Supplementary Note: Sequential Mutations in a Minibinder Modelled Against a MarR Family Transcriptional Regulator

The target was a MarR family transcriptional regulator from Actinomycetes, possibly a single domain of the full protein.

Target sequence: MSDDRLTLTERCVLLVLMAEARELTNAELHAIAGLKLDGRYRRNLNDLGLVTSTLVNRAYVHELTDRGAVRCVAELGAQRPDRSGPAGGALYAVLAGLGRYLGDSGHALAELFRPDVAGQVEAAYTHVTRGSGAPVRLAVLRERLDGLPRGDFDRALELLARRDGVHVRSEADQKTLTDADLDAAVVLGGTPRHLLTIEGAR

Starting binder sequence: RSRSRRRRRRRRFIRRLLRALFEALKKRFQKQFEDFLKENGIDPDSDDPEDKEIYRQVAKFRKYRLRRYKELFERLEEEAR

The predicted pose of the binder on its target:
């Protein structure tokens, strides 16, 4: 009951903590969204069990609880708070649309905020090619991104392949493929792919 | 030569420490999740659709949170070289 009366600021803090999925200081909240969690707002979110705040090196570090995550999911269907202004109105219209989409698709809210794996692969490609647009073997990109789980790399290529100017292709001369190239392949449209090309990389 | 061996030993020590810290974090997160389920009476084997939905949402939130911390620790290990 009482947590249904959170201010817009409190709700935005919960949503930012949900989106970032890690502990944040007030400096980080400010840099991300112009927010700060202190005073009665901090105490209220802590007392409701939605956020834990720990003092580390003279700064509070805030972390969303599991109850806080449930509250963020509930926020997708919540009415905007009083005095939310046009930005708040737009936020809640978008949240309502997201709630319908996630409900229809069966996806959890947290899945919207997984790391930008497509961006990580694109950056590795641009670094390797120095922006030239040359084809790159997927084995090379996987080695450079060896901290990225295989499933995430494969998803990144699926996302990149949808963009104009991005080509994920099979090697035409299969005799040139090493065992590493074969292991690195990504299956798209039922065929193994070995090369990435991004046109117009700046 | 002596500096090269000292740097290798320091790098191995730092990496071991970072892995131990990440494993402790994993254990803390797992206990928090178990406590949440217990406090809210959520049975992951229940056929109750509300319990299943809450479990699904929180489990995914915790999965991506753990992944964010794993990425951080991997970056710190790489910087320690």

Every structure and every outcome described here was computed by a structure prediction model; none was measured.

1. Design 1 combined two mutations, F33L in helix 1 and R56Y in helix 2 of the binder, and was compared with the starting sequence, the first baseline. Phe33 had only grazed the target's Asp66, while the side chain of Arg56 had hydrogen-bonded to the backbone of the target's Gly106. The design was inferior by the score, so the baseline stood. Tyr56 kept the bond to Gly106, packed on Ala108 and added a hydrogen bond to Glu111, so the contacts at position 56 do not explain the predicted loss. Elsewhere, binder Tyr69 lost its hydrogen bond to Glu63 and binder Glu71 its packing on Pro115, which may have contributed.

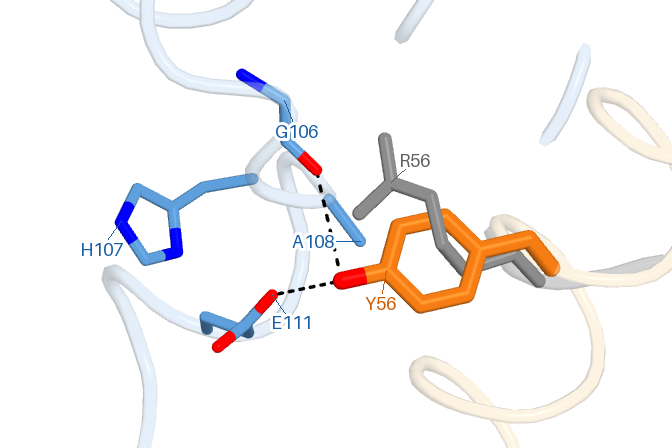
Close-up of R56Y, with the old side chain in gray, the new one in orange and target residues Gly106, His107, Ala108 and Glu111 in blue. Throughout, dashed lines are the polar contacts of just the one model drawn; only those that persist from model to model count as bonds in the text.

2. Design 2 carried one mutation, E74N, near the end of helix 2. Glu74 had made no steady contact with the target. The score favoured the change, a predicted gain, and E74N entered the baseline. Asn74 itself only skimmed Gly147 and Leu148 of the target. Around it, binder Arg68 now packed on Ala21 and Arg22, and binder Lys70 on Gly147, although Glu71 lost Pro115. One plausible reason is charge: asparagine removed one negative charge from a stretch of helix already crowded with glutamates.

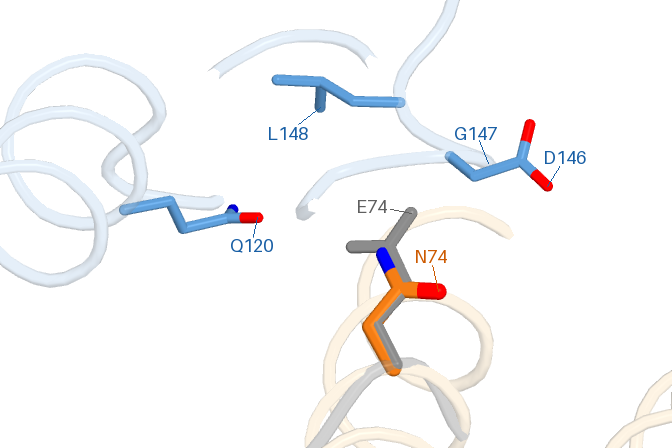
Close-up of E74N, with the old binder laid onto the new pose and target residues Gln120, Asp146, Gly147 and Leu148 shown.

3. Design 3 paired V58H with L72W, both in helix 2. Val58 had packed on the target's Asp66, and Leu72 had lightly touched Arg22. The result was far inferior by the score, and the baseline was kept. The model no longer placed the binder with confidence, so no new contacts can be read for either residue. Histidine and tryptophan are both larger than the side chains they replaced, and crowding is a possible cause, but the two mutations cannot be separated.

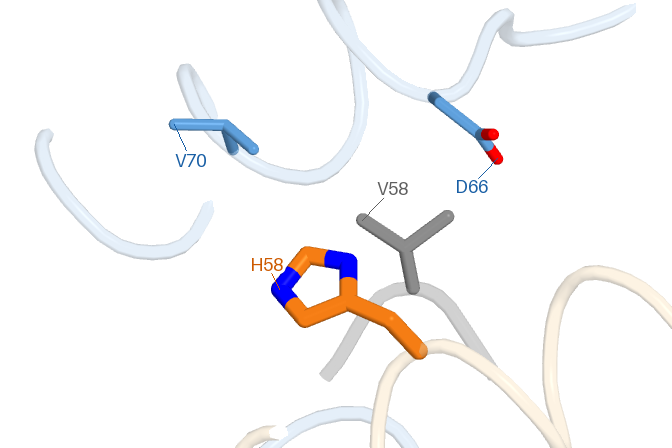
Close-up of V58H, with target residues Asp66 and Val70 shown.

4. Design 4 tested E78Q, close to the binder's C-terminus. Glu78 had formed a salt bridge with the target's Arg144. The score hardly moved, and the baseline was left as it was. Gln78 still reached Arg144, but only lightly. Glutamine is similar in size to glutamate but uncharged, so the salt bridge was lost; the level score suggests that this charge pair had contributed little to predicted binding.

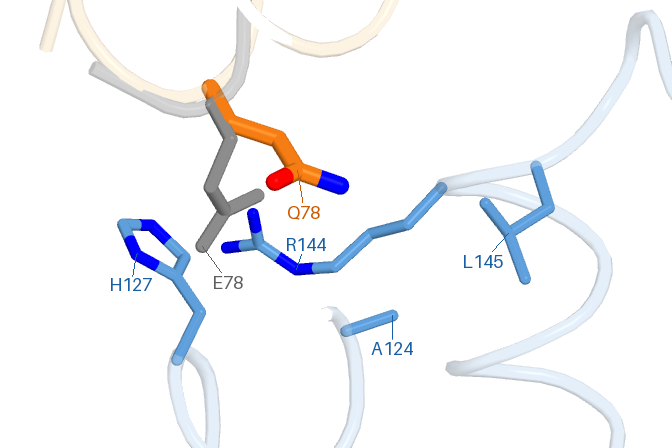
Close-up of E78Q, with target residues Ala124, His127, Arg144 and Leu145 shown.

5. Design 5 returned to helix 1 with F29H and F33L. In the baseline, Phe29 touched the target's Glu63 and Phe33 touched Asp66, both only slightly. The design scored level with the baseline, which did not change. His29 and Leu33 made the same slight contacts as their predecessors. Some neighbours shifted: binder Phe36 gained packing on Arg67, while Arg68 lost its hydrogen bond to the backbone of Glu20 and Lys70 its contact with Gly147. Side chains at the rim of an interface often tolerate exchange, and these two appear to have been of that kind.

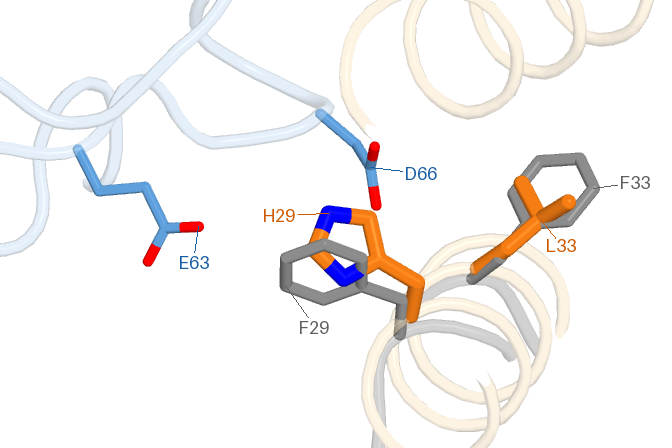
Close-up of F33L and F29H, with target residues Glu63 and Asp66 shown.

6. Design 6 joined R56F to K70R, both in helix 2. Arg56 had hydrogen-bonded through its side chain to the backbone of the target's Gly106, and Lys70 had packed on Gly147. Together the mutations were superior by the score, and both were carried into the baseline. Phe56 gave up the hydrogen bond but packed across Gly106, His107 and Ala108, while Arg70 kept the contact with Gly147 and the positive charge. The broader nonpolar packing at position 56 is a likely source of the predicted gain, though no variant tested either mutation alone.

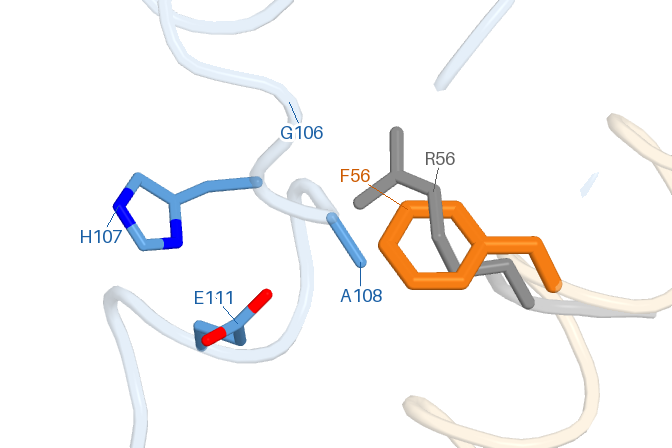
Close-up of R56F, with target residues Gly106, His107, Ala108 and Glu111 shown.

7. Design 7 brought together F29Y in helix 1 and E71A in helix 2. Phe29 had brushed the target's Glu63, and Glu71 had packed on Gln120. No real difference in score followed, and neither mutation was retained. Tyr29 gained a hydrogen bond to Glu63 and packed on it, while Ala71 still packed on Gln120. Yet the binder's Arg62 and Arg65 lost their salt bridges with Asp66 and Glu63, while Arg28 gained one with Glu63. New polar contacts in one place may have been offset by those lost in another.

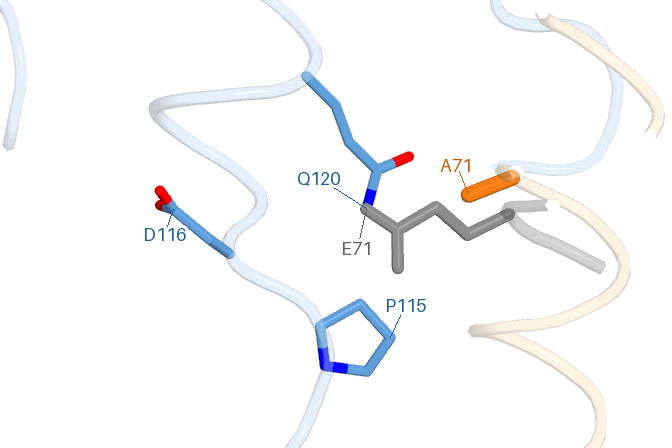
Close-up of E71A, with target residues Pro115, Asp116 and Gln120 shown.

8. Design 8 introduced R67A and E78L in helix 2. Arg67 had packed on the target's Pro115 and formed a salt bridge with Asp152; Glu78 had its salt bridge with Arg144. This pair was superior by the score and became part of the baseline. Ala67 still packed on Pro115 but could no longer pair with Asp152. Leu78 packed on Ala124, His127 and Arg144. Leucine's nonpolar side chain probably suited this surface better than a charge did, but the separate share of R67A in the predicted gain is unknown.

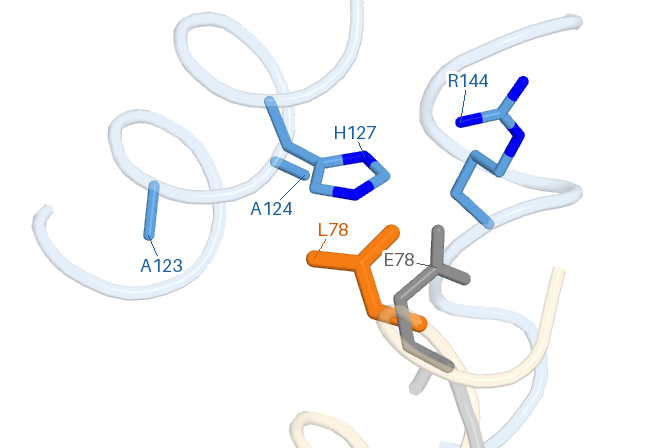
Close-up of E78L, with target residues Ala123, Ala124, His127 and Arg144 shown.

9. Design 9 made a single cut in size, V58A, in the middle of helix 2. Val58 had packed on the target's Asp66. By the score the two designs were equivalent, so valine stayed in the baseline. Ala58 made only slight contact with Asp66 and Val70. Binder Phe36 and Phe61 gained packing nearby, on Arg67 and Val70 and on Asp66 respectively, while Arg62 lost its salt bridge with Asp66. Alanine is small and nonpolar, and neighbouring side chains may have made up for the packing it gave away.

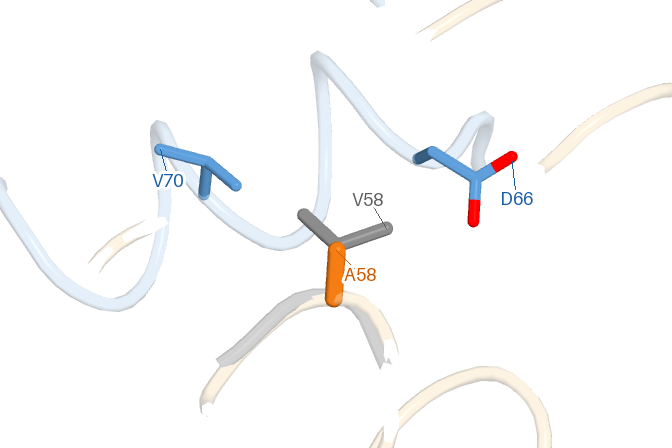
Close-up of V58A, with target residues Asp66 and Val70 shown.

10. Design 10 tested Q32E in helix 1. Gln32 had sat at the margin, with a faint contact to the target's Asp66. The mutation left the score essentially unchanged, and the baseline remained in place. Glu32 touched Asp66 as faintly as before, and binder Arg68 picked up packing on Pro115. Two negative charges repel at short range, but at so marginal a contact the effect was probably weak.

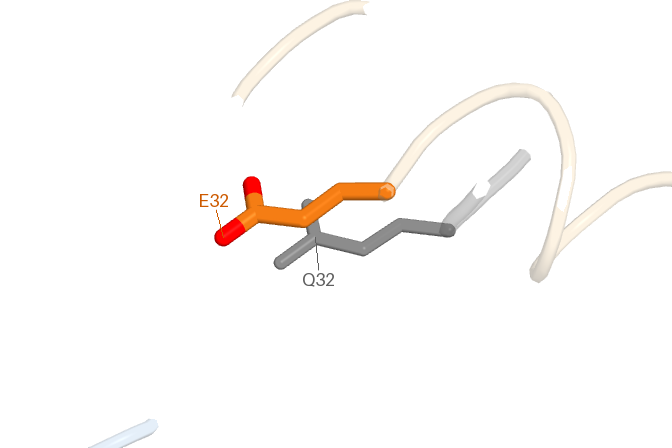
Close-up of Q32E, where no target residue is close enough to be drawn.

11. Design 11 set F33H in helix 1 beside R75Y in helix 2. Phe33 had grazed the target's Asp66; Arg75 had no steady partner. The outcome was a near tie, and the baseline was not updated. His33 grazed Asp66 just as Phe33 had. Tyr75 packed on Gln120 and Ala123, and binder Asn74 formed a hydrogen bond to Gln120. These added contacts brought no predicted gain, and the contact pattern does not show why.

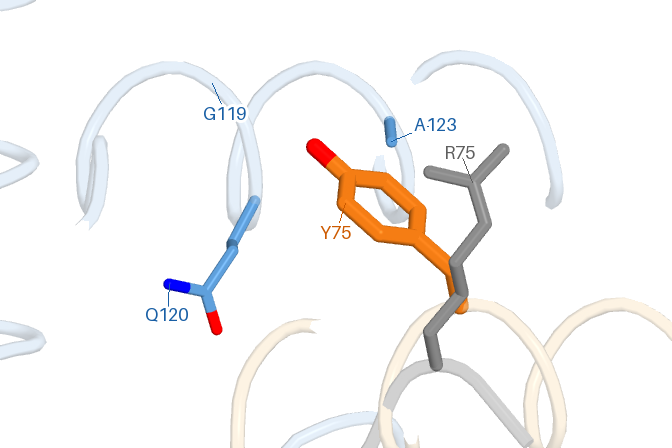
Close-up of R75Y, with target residues Gly119, Gln120 and Ala123 shown.

12. Design 12 used F33H again, now with Q57E in helix 2. Gln57 had packed on the target's Val73 and Ala108, and its side chain had hydrogen-bonded to the backbone of Leu109. The pair produced a predicted loss, and the baseline held. Glu57 kept those contacts and added packing on Leu109 and a hydrogen bond to the backbone of Ala110. However, Phe56 lost its packing on Gly106, and Arg62 its salt bridge with Asp66. A negative charge beside nonpolar Val73 and Ala108 may have been unfavourable, though F33H was also present.

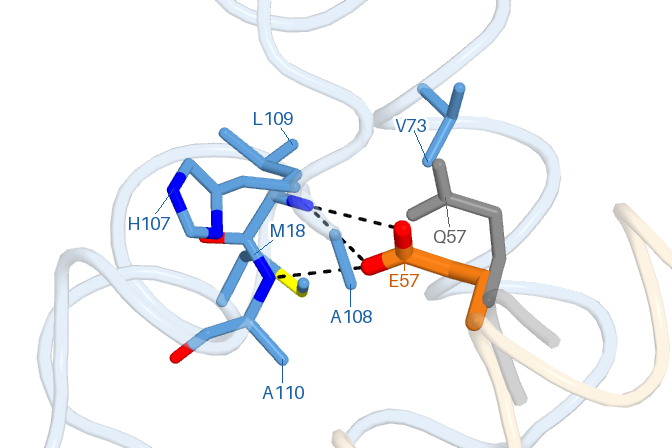
Close-up of Q57E, with target residues Met18, Val73, His107, Ala108, Leu109 and Ala110 shown.

13. Design 13 altered two neighbouring contact points in helix 2, Q57L and F61D. Gln57 had the contacts with Val73, Ala108 and Leu109 just described, and Phe61 had packed on the target's Met18, Leu64 and Ala69. The predicted loss was large, and the baseline was retained. The binder was no longer placed confidently, so the new side chains have no reliable contacts to describe. Aspartate is a poor match for a nonpolar patch, which may account for part of the loss; the share due to Q57L cannot be told.

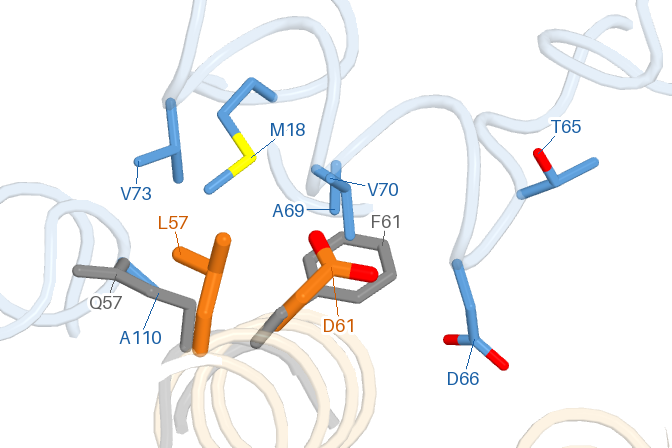
Close-up of Q57L and F61D, with the variant laid onto the earlier design's pose and target residues Met18, Thr65, Asp66, Ala69, Val70, Val73 and Ala110 shown.

14. Design 14 examined position 57 by itself, with Q57F. The baseline Gln57 combined packing on Val73 and Ala108 with its hydrogen bond to the backbone of Leu109. Phenylalanine proved far inferior by the score, and glutamine remained in the baseline. Phe57 packed on more of the target, namely Met18, Ala69, Val73, Leu109 and Ala110, but it could not make the hydrogen bond. Phe56 also lost Gly106 and His107, and Arg19 its salt bridge with Asp146. The bulkier ring probably displaced neighbouring contacts worth more than those it gained.

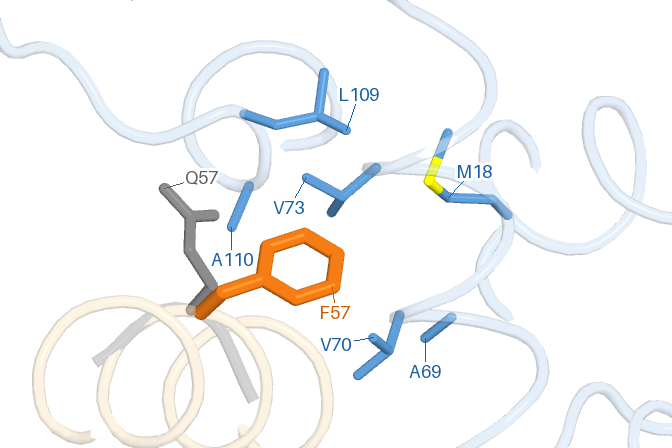
Close-up of Q57F, with the old binder laid onto the new pose and target residues Met18, Ala69, Val70, Val73, Leu109 and Ala110 shown.

15. Design 15 changed Phe61 alone, to histidine (F61H). Phe61 had packed on Met18, Leu64 and Ala69 of the target. The score stayed about where it was, and the baseline kept its phenylalanine. His61 still packed on Met18 and Ala69 but not on Leu64. Binder Phe36 gained packing on Arg67 and Val70, while Arg62 lost its salt bridge with Asp66. Histidine is also aromatic, which may be why it served as a passable substitute.

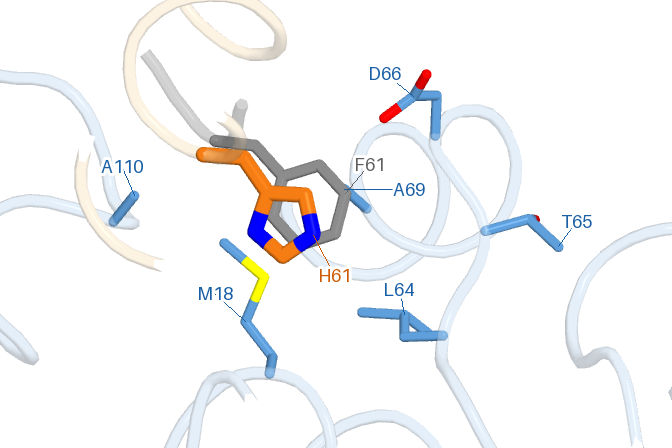
Close-up of F61H, with target residues Met18, Leu64, Thr65, Asp66, Ala69 and Ala110 shown.

16. Design 16 combined F36E and N40Y in helix 1. Phe36 had packed on the target's Asp66, and Asn40 had lightly touched Arg67. The design was far inferior by the score, and neither mutation was adopted. Tyr40 packed on Arg67 and Val70, but Glu36 placed a negative charge close to that of Asp66. Repulsion between the two is a reasonable explanation for the large predicted loss, although N40Y was not tested separately.

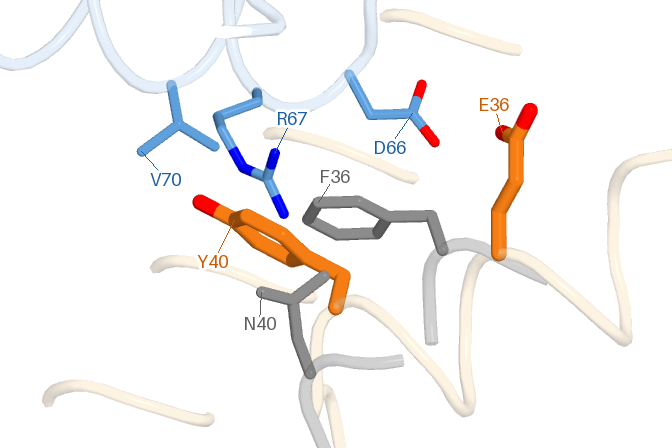
Close-up of F36E and N40Y, with target residues Asp66, Arg67 and Val70 shown.

17. Design 17 joined F61L to E71Y, both in helix 2. Phe61 had its packing on Met18, Leu64 and Ala69, and Glu71 had packed on the target's Pro115 and Gln120. A large predicted loss followed, and the baseline was unchanged. Leu61 kept Met18 and Ala69 but not Leu64, and Tyr71 packed on the same two residues as Glu71. These contacts do not account for the size of the loss: His61 had also given up Leu64 without a penalty. Leucine's lack of an aromatic ring may have mattered, but E71Y could equally be responsible.

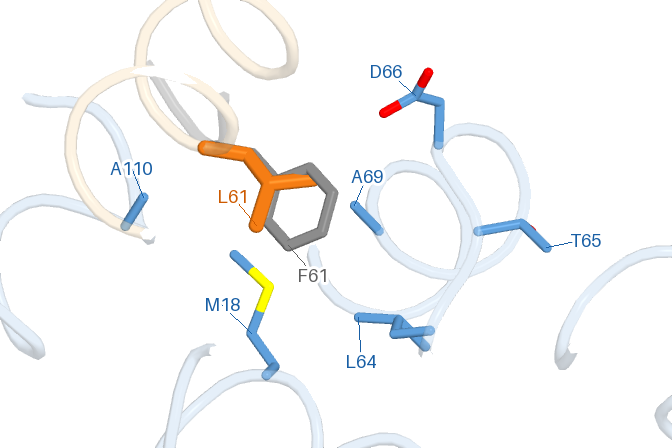
Close-up of F61L, with target residues Met18, Leu64, Thr65, Asp66, Ala69 and Ala110 shown.

The best design overall was design 8, which carried E74N, R56F, K70R, R67A and E78L and was far superior to the starting binder by the score.

Final binder sequence: RSRSRRRRRRRRFIRRLLRALFEALKKRFQKQFEDFLKENGIDPDSDDPEDKEIYFQVAKFRKYRLARYRELFNRLELEAR

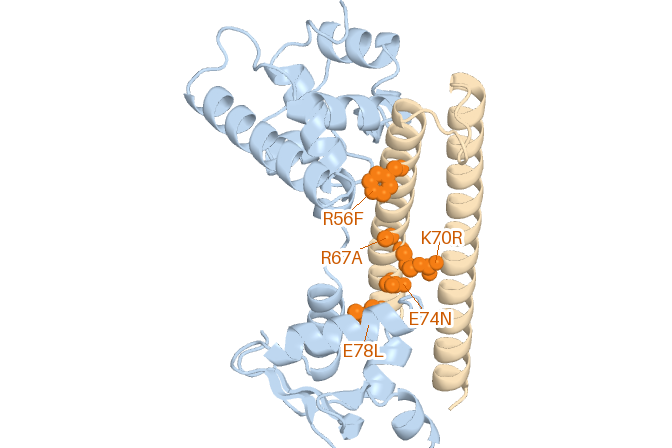
The whole final complex, with the target in pale blue, the binder in pale orange and the side chains that differ from the start as orange spheres.

Taken together, the predictions favoured a binder that met this target mainly through helix 2. Position 57 was the most clearly defined: glutamine, able both to pack on Val73 and Ala108 and to hydrogen-bond to the backbone of Leu109, was preferred, and phenylalanine alone brought a large predicted loss. Position 61 called for an aromatic side chain against Met18 and Ala69; histidine was tolerated, while aspartate and leucine appeared only in failing pairs. Phenylalanine at 56 and leucine at 78 were favoured for nonpolar packing, each with some doubt because it arrived with a partner. Position 58 accepted a small nonpolar residue.

Arginines at 62, 65 and 68 faced Asp66, Glu63 and the backbone of Glu20 and Phe113; they were never mutated, so their value is inferred from contacts alone. Near Asp66, the predictions advised against an acidic residue at 36, though position 32, at the margin, tolerated one. Positions 29 and 33 appeared permissive. Extra contacts alone were a poor guide: what counted was whether a new side chain left its neighbours' contacts intact.